# Tuning a nanobody against a nucleotidyltransferase domain

The target was a bacterial nucleotidyltransferase domain-containing protein.

Target sequence: MRPYIEAYRRRIRGARVSRRQRAELARELALGCAQKLADEFGATRVYLCGSLAEGRFRLTSDIDLAVEGLAPEKFFKASAAIARFARDFDVDLIPFETYKYQAEILEKGQILYECNREQSVAPAQCCPKKRAGEVE

Starting nanobody, numbered sequentially: QVQLQESGGGLVQAGGSLRLSCAASGTDFGSRPMGWYRQAPGKQREWVAGILPNGYSDYADFVKGRFTISRDNAKNTVFLQMNSLKPEDTAVYYCNRAKSPYVVRSDPWGKGTQVTVSS

Computed backbone of the complex, before any changes:
Amino acid sequence: MRPYIEAYRRRIRGARVSRRQRAELARELALGCAQKLADEFGATRVYLCGSLAEGRFRLTSDIDLAVEGLAPEKFFKASAAIARFARDFDVDLIPFETYKYQAEILEKGQILYECNREQSVAPAQCCPKKRAGEVE
Amino acid sequence: QVQLQESGGGLVQAGGSLRLSCAASGTDFGSRPMGWYRQAPGKQREWVAGILPNGYSDYADFVKGRFTISRDNAKNTVFLQMNSLKPEDTAVYYCNRAKSPYVVRSDPWGKGTQVTVSS
Repeated sequence: MRPYIEAYRRRIRGARVSRRQRAELARELALGCAQKLADEFGATRVYLCGSLAEGRFRLTSDIDLAVEGLAPEKFFKASAAIARFARDFDVDLIPFETYKYQAEILEKGQILYECNREQSVAPAQCCPKKRAGEVE
Repeated sequence: QVQLQESGGGLVQAGGSLRLSCAASGTDFGSRPMGWYRQAPGKQREWVAGILPNGYSDYADFVKGRFTISRDNAKNTVFLQMNSLKPEDTAVYYCNRAKSPYVVRSDPWGKGTQVTVSS
């Protein structure tokens, strides 16, 4: 094997590990953002979407979240709060109810938080969702 | 490719008014929160106003009661009506997605539109 081919293969492996480590940190922060949106701002469902949800996260990628049940008057304060929480990751927050591409989020996204408020026992019925692939 | 085109700036006397426009192409901004930002020479870019897809809006304290943000989602256009302008409003004004004031990666920014308020 030519030396430059082996060096190239090592570089590709190293870059993939770095992306994986950053993606795992991004997922942990996304869960924390979802919990903050629920606890402090009353959100009832939070989705992870975009490249992180789809397994193609890059070192420069945003954390993309869609939120349900967030009162409009709280939106910009909530967005600022989760941005401070997410450290050096950019967070892109979208109101799910008016988002044109809801179907793509439902197909390719992951629920990070869900509250069943149709039960009369509101906070005791709300819990974060785990990603489906990680339970097994 | 996302393109942002700010316009409507100019030279105006204190107490005057201007209406800024922002046309976006290459993406659908109608479903997204949008904002206006400004940057004076030697200062950091700062958030001025934001608007949700449903029309709910919010403002930085230094412009409340003087500025009004609005949008036309069908045309991918956002507006900023600026009344009772002060010399301290002098800056280049930009539109973009409404994100946190802290951005660690580059977003597409337009060239902005200059607003100059003379005393």

All structures and outcomes here are computed predictions rather than measurements, and real binding may differ.

## 1. K99N + S106R + D107G

In the binder's CDR3 loop, K99 formed a salt bridge with target D62 and lay against D92, while S106 and D107 had no steady partners. The variant was predicted to bind more tightly and became the template for further substitutions.

N99 hydrogen-bonded to target S79 and D92, R106 paired with target D90 and bonded to R87's backbone, and G107 grazed D90. Adding an arginine and removing an acid probably suited this acidic patch, though no substitution was isolated.

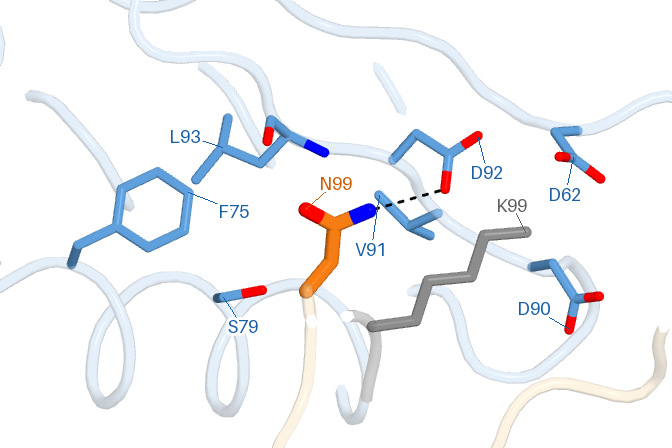
K99N, with the old side chain gray, the new one orange and target residues, including D62, S79 and D92, blue. The close-ups each come from a single predicted structure, whose polar contacts are dashed; only those that persist from model to model count as bonds in the text.

## 2. S100R + Y102D + R106Y

Binder S100 skimmed the target helix around A80, Y102 rested on target A80 and R84, and R106 held target D90. Predicted binding weakened, so the template stayed.

R100 now paired with target D90, D102 with target R84, and Y106 met target V91 and D92. However, binder R105 lost its salt bridges to target D62 and D92, which may have outweighed the gains.

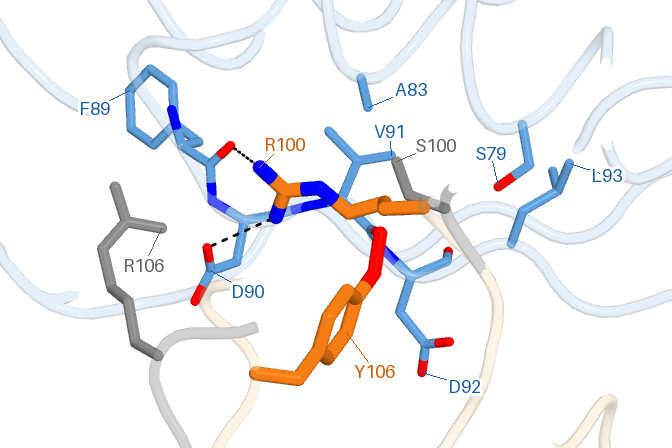
R106Y and S100R near target D90, V91 and D92, with the old binder laid onto the new pose.

## 3. R32Y

In CDR1, R32 only brushed target D92, I94 and Y99. Predicted binding was essentially unchanged, and arginine stayed. The tyrosine settled against target I94, a contact that apparently added little.

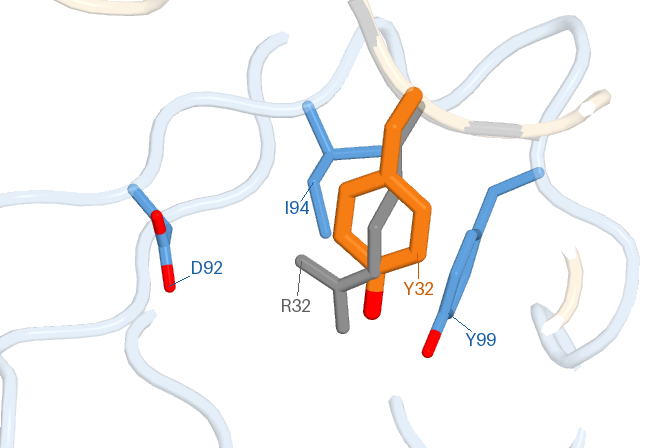
R32Y beside target D92, I94 and Y99.

## 4. Y102K

Binder Y102 leaned on target A80 and R84. The variant was predicted to bind about as well as the template and was not kept. Lysine only grazed R84, suggesting that the ring's contacts were dispensable.

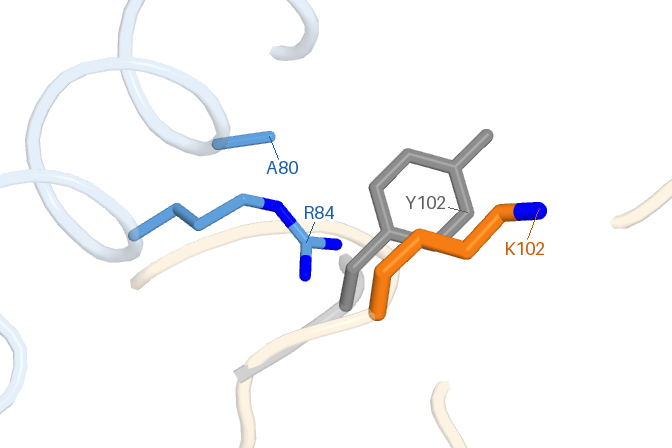
Y102K beside target A80 and R84.

## 5. A98D

A98, early in CDR3, lightly touched target F76. Modelled binding hardly moved, leaving the template as it was. Aspartate made fuller contact with F76, perhaps offset by the cost of placing a charge against a nonpolar ring.

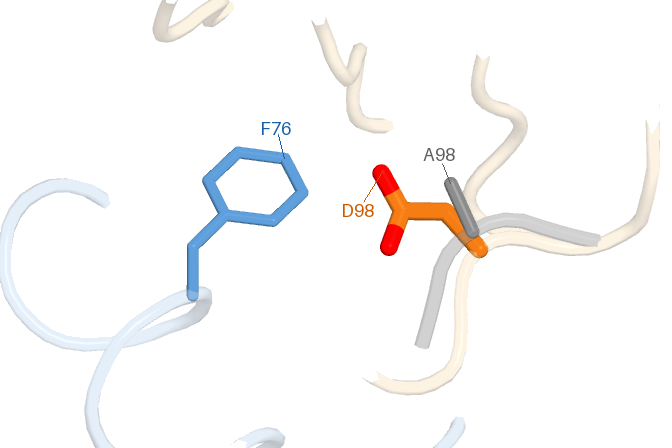
A98D beside target F76.

## 6. L52E

In CDR2, L52 nestled against target P72, F75 and F76. This variant was predicted to bind far more weakly and was dropped.

Glutamate touched the same residues, so the likely problem was chemistry. Leucine benefits from burial against a hydrophobic surface, whereas a carboxylate gives up water and finds no polar partner.

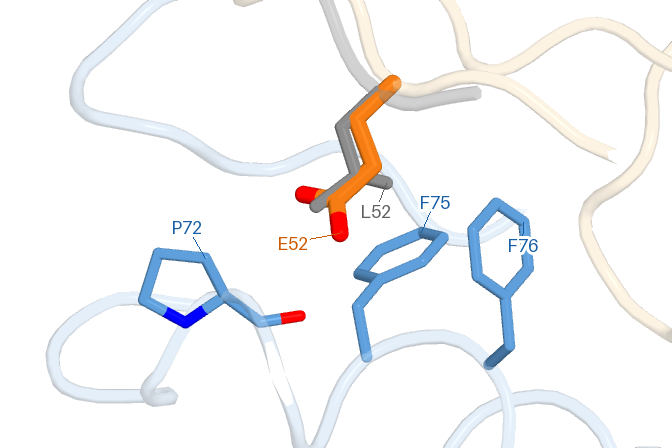
L52E beside target P72, F75 and F76.

## 7. R97H + S100A + P101F

In CDR3, R97 formed salt bridges with target D62 and D92, S100 skimmed the helix, and P101 sat on target F76 and A80. Binding was predicted to weaken, and the template stood.

H97 scarcely reached D92, A100 had no steady contact, and F101 kept only A80. Shorter, mostly neutral histidine is a plausible culprit, though the other substitutions may have contributed.

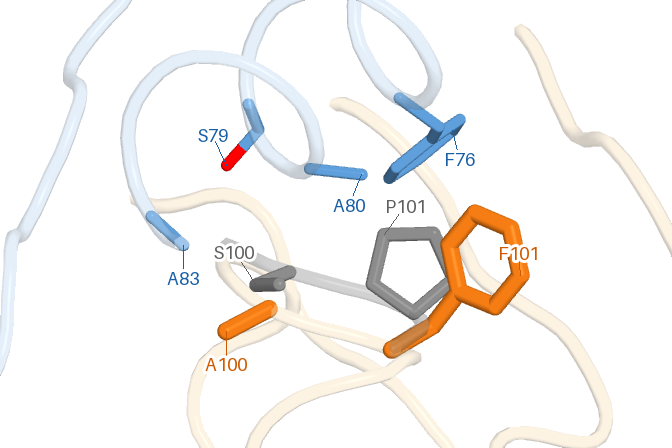
P101F and S100A near target F76, S79, A80 and A83.

## 8. G50P + P53D + Y56R

In CDR2, G50 grazed target F76, P53 grazed target P95 and T98, and Y56 lay on target P72 and E73. The combination was predicted to bind more weakly and was discarded.

P50 pressed on F76, D53 hydrogen-bonded to T98, and R56 kept the tyrosine's partners. Binder L52 lost target P72, however, hinting at a disturbed hydrophobic fit.

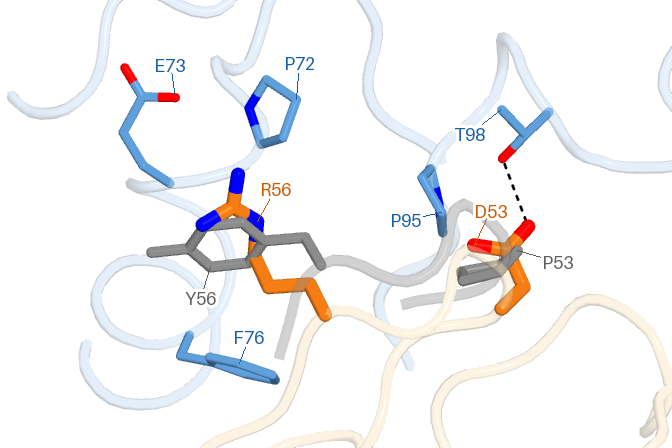
Y56R and P53D near target P72, E73, P95 and T98.

## 9. G30S + A98D + S100G

Binder G30, in CDR1, had no steady partner, while A98 and S100 lightly touched the target helix. Tighter binding was predicted, making this the new template.

S30 brushed target K100, D98 rested on target F76, and G100 stayed near the helix. Binder R32 regained a salt bridge to target D92, and R106 bonded to target F89's backbone. Since A98D alone had been neutral, the gain probably needed another of the substitutions, perhaps glycine letting CDR3 resettle.

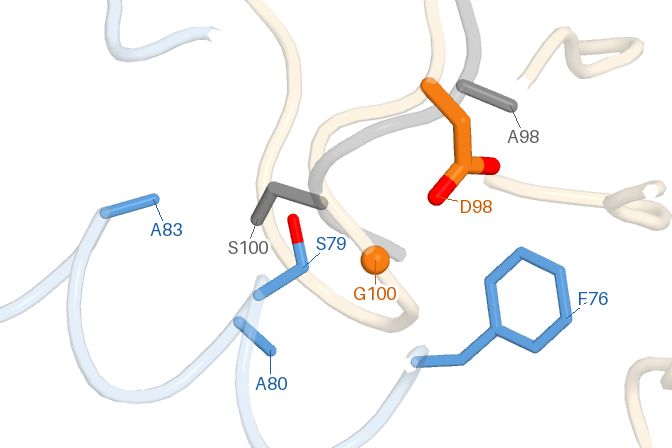
S100G and A98D near target F76, S79, A80 and A83.

## 10. N99D

In this template, binder N99 shared a backbone hydrogen bond with target A80. The substitution weakened predicted binding and was rejected. Though similar in shape, aspartate put a negative charge near target D90 and D92, making repulsion the likely cause.

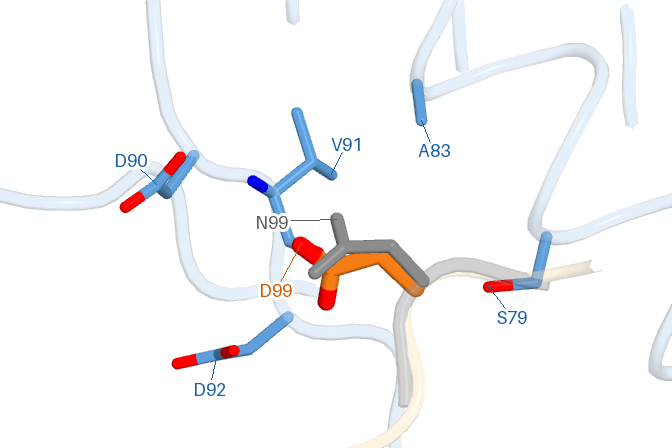
N99D near target S79, D90 and D92.

## 11. S31A

In CDR1, S31 touched target Y99 and hydrogen-bonded to target K100's backbone. Predicted binding held level, and serine stayed. Alanine kept the Y99 contact without that bond, while binder D28 gained a hydrogen bond to target Y101, possibly compensating.

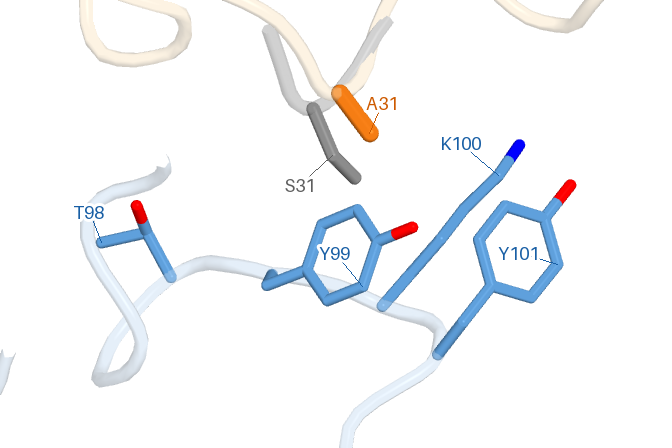
S31A near target Y99, K100 and Y101.

## 12. P53L + G100S + Y102R

Binder P53 rested on target P95, G100 skimmed the helix, and Y102 grazed target R84. Much weaker binding was predicted, so the template remained.

L53 met target T98 instead, S100 made only light contacts, and R102 approached the likewise positive R84. Serine had served at position 100 before and lysine had been tolerated at 102, so suspicion fell on P53L, although repulsion could also have mattered.

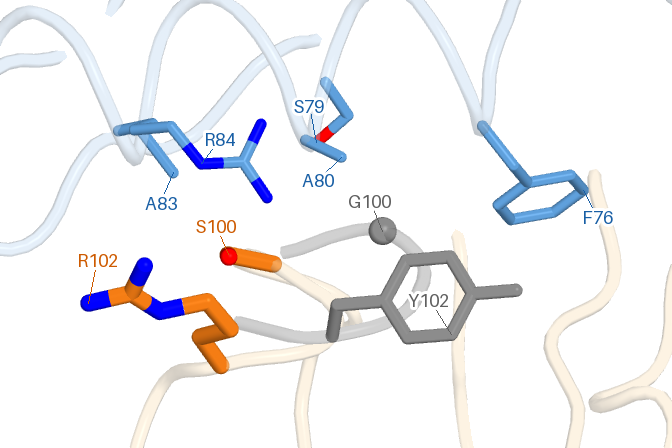
G100S and Y102R near target S79, A80 and R84.

## 13. R32N

Binder R32 formed a salt bridge with target D92. The variant was predicted to bind about equally well and was not adopted. Asparagine merely brushed target I94. The bridge seemed expendable, perhaps because binder R97 and R105 also engaged D92.

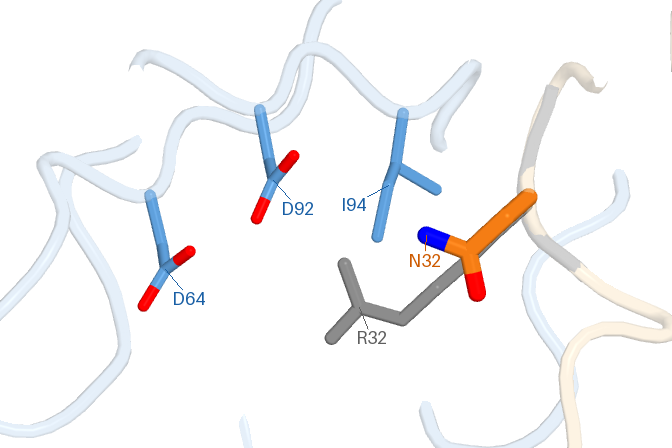
R32N near target D64, D92 and I94.

## 14. S57N + G100P + R105S

Binder S57 and G100 lightly touched the target helix, while R105 paired with target D62, D90 and D92. This set was predicted to bind more weakly and was left behind.

N57 still grazed target F76 and P100 met target A83, but S105 hardly reached D90. Losing the arginine's salt bridges probably hurt, and proline may also have constrained the loop.

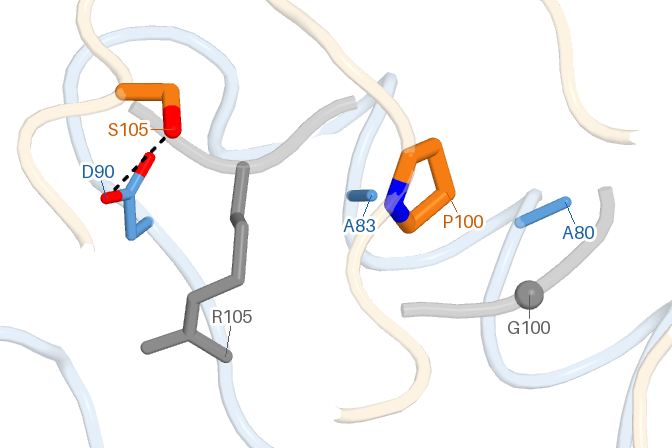
R105S and G100P near target A80, A83 and D90, with the old binder laid onto the new pose.

## 15. P33T + S57D + D98S

In CDR1, P33 sat against target F75 and P95; binder S57 grazed target F76, and D98 rested on it. Predicted binding fell sharply, and the template was retained.

T33 touched F75 and F76 but not P95, while D57 and S98 made only faint contacts. Losing proline's nonpolar fit or adding a charge near F76 could have been responsible.

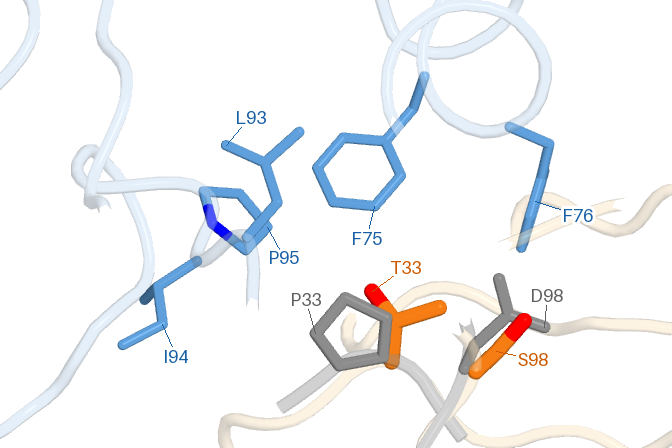
P33T and D98S near target F75, F76 and P95.

## 16. G50R + L52F + P53S

Binder G50 brushed target F76, L52 covered target P72, F75 and F76, and P53 met target P95. The variant was predicted to bind far more weakly and was set aside.

It could not be placed reliably on the target, so its contacts were unknown. Larger side chains at binder positions 50 and 52 may have crowded a close fit.

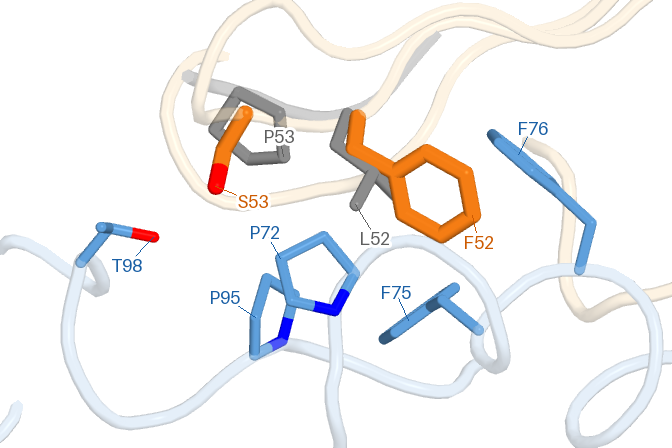
L52F and P53S near target P72, F75, F76 and P95, with the variant laid onto the template's pose.

## 17. S30Y + S31G + V103L

Binder S30 grazed target K100, S31 engaged target Y99 and K100, and CDR3's V103 lay on target A80 and A83. Weaker binding was predicted, and nothing was carried forward.

Y30 reached target Y101 and L103 added target R84, but G31 kept only light contacts. Binder D28 also stopped lying against target Y101, so CDR1 may have fitted less well, though the contacts gave no clear answer.

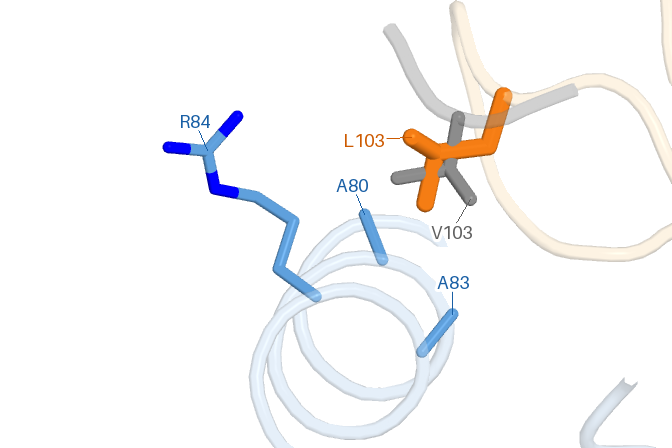
V103L beside target A80, A83 and R84.

## 18. P101Y

Binder P101 sat on target F76 and A80. With tyrosine, the nanobody was predicted to bind more tightly and became the template.

The new residue lay against target F76 and K77 and shared a backbone hydrogen bond with F76. Binder N99 also regained bonds to target S79 and D92. Proline lacks a backbone NH, so tyrosine probably helped by supplying that donor along with a broad ring.

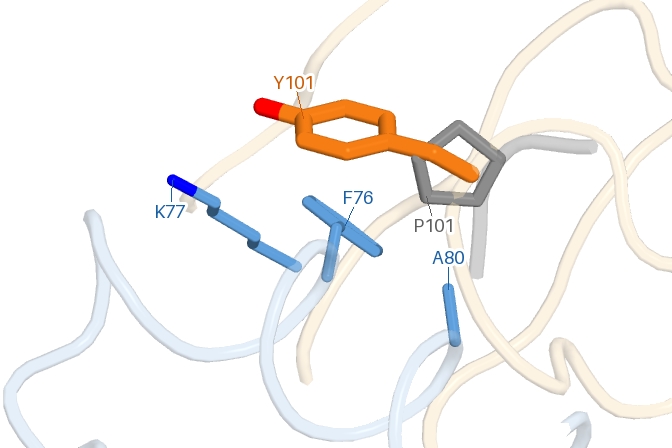
P101Y beside target F76, K77 and A80.

## What this target wants

The best design was variant 18, carrying G30S + A98D + K99N + S100G + P101Y + S106R + D107G. It had a confidently modelled interface and was predicted to bind far more tightly than the starting nanobody.

Final sequence: QVQLQESGGGLVQAGGSLRLSCAASGTDFSSRPMGWYRQAPGKQREWVAGILPNGYSDYADFVKGRFTISRDNAKNTVFLQMNSLKPEDTAVYYCNRDNGYYVVRRGPWGKGTQVTVSS

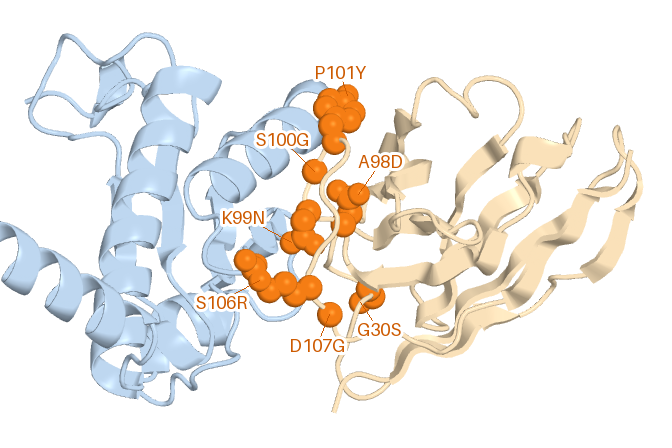
The final complex, with the target pale blue, the binder pale orange and side chains that differ from the start as orange spheres.

The predictions favored a close, largely nonpolar fit over target P72, F75, F76 and P95, supplied by binder P33, L52, P53, Y56 and Y101. Single substitutions supported leucine at 52 and tyrosine at 101; evidence for the others came from combinations.

At the target's acidic D62, D90 and D92, they favored arginines at binder positions 97, 105 and 106, with a neutral, hydrogen-bonding asparagine at 99. Binder positions 31, 32, 98 and 102 tolerated the single substitutions tried.

The predictions argued against acids at binder positions 52 and 99 and, less directly, against removing the CDR3 arginines, replacing P33 or P53, or crowding CDR2.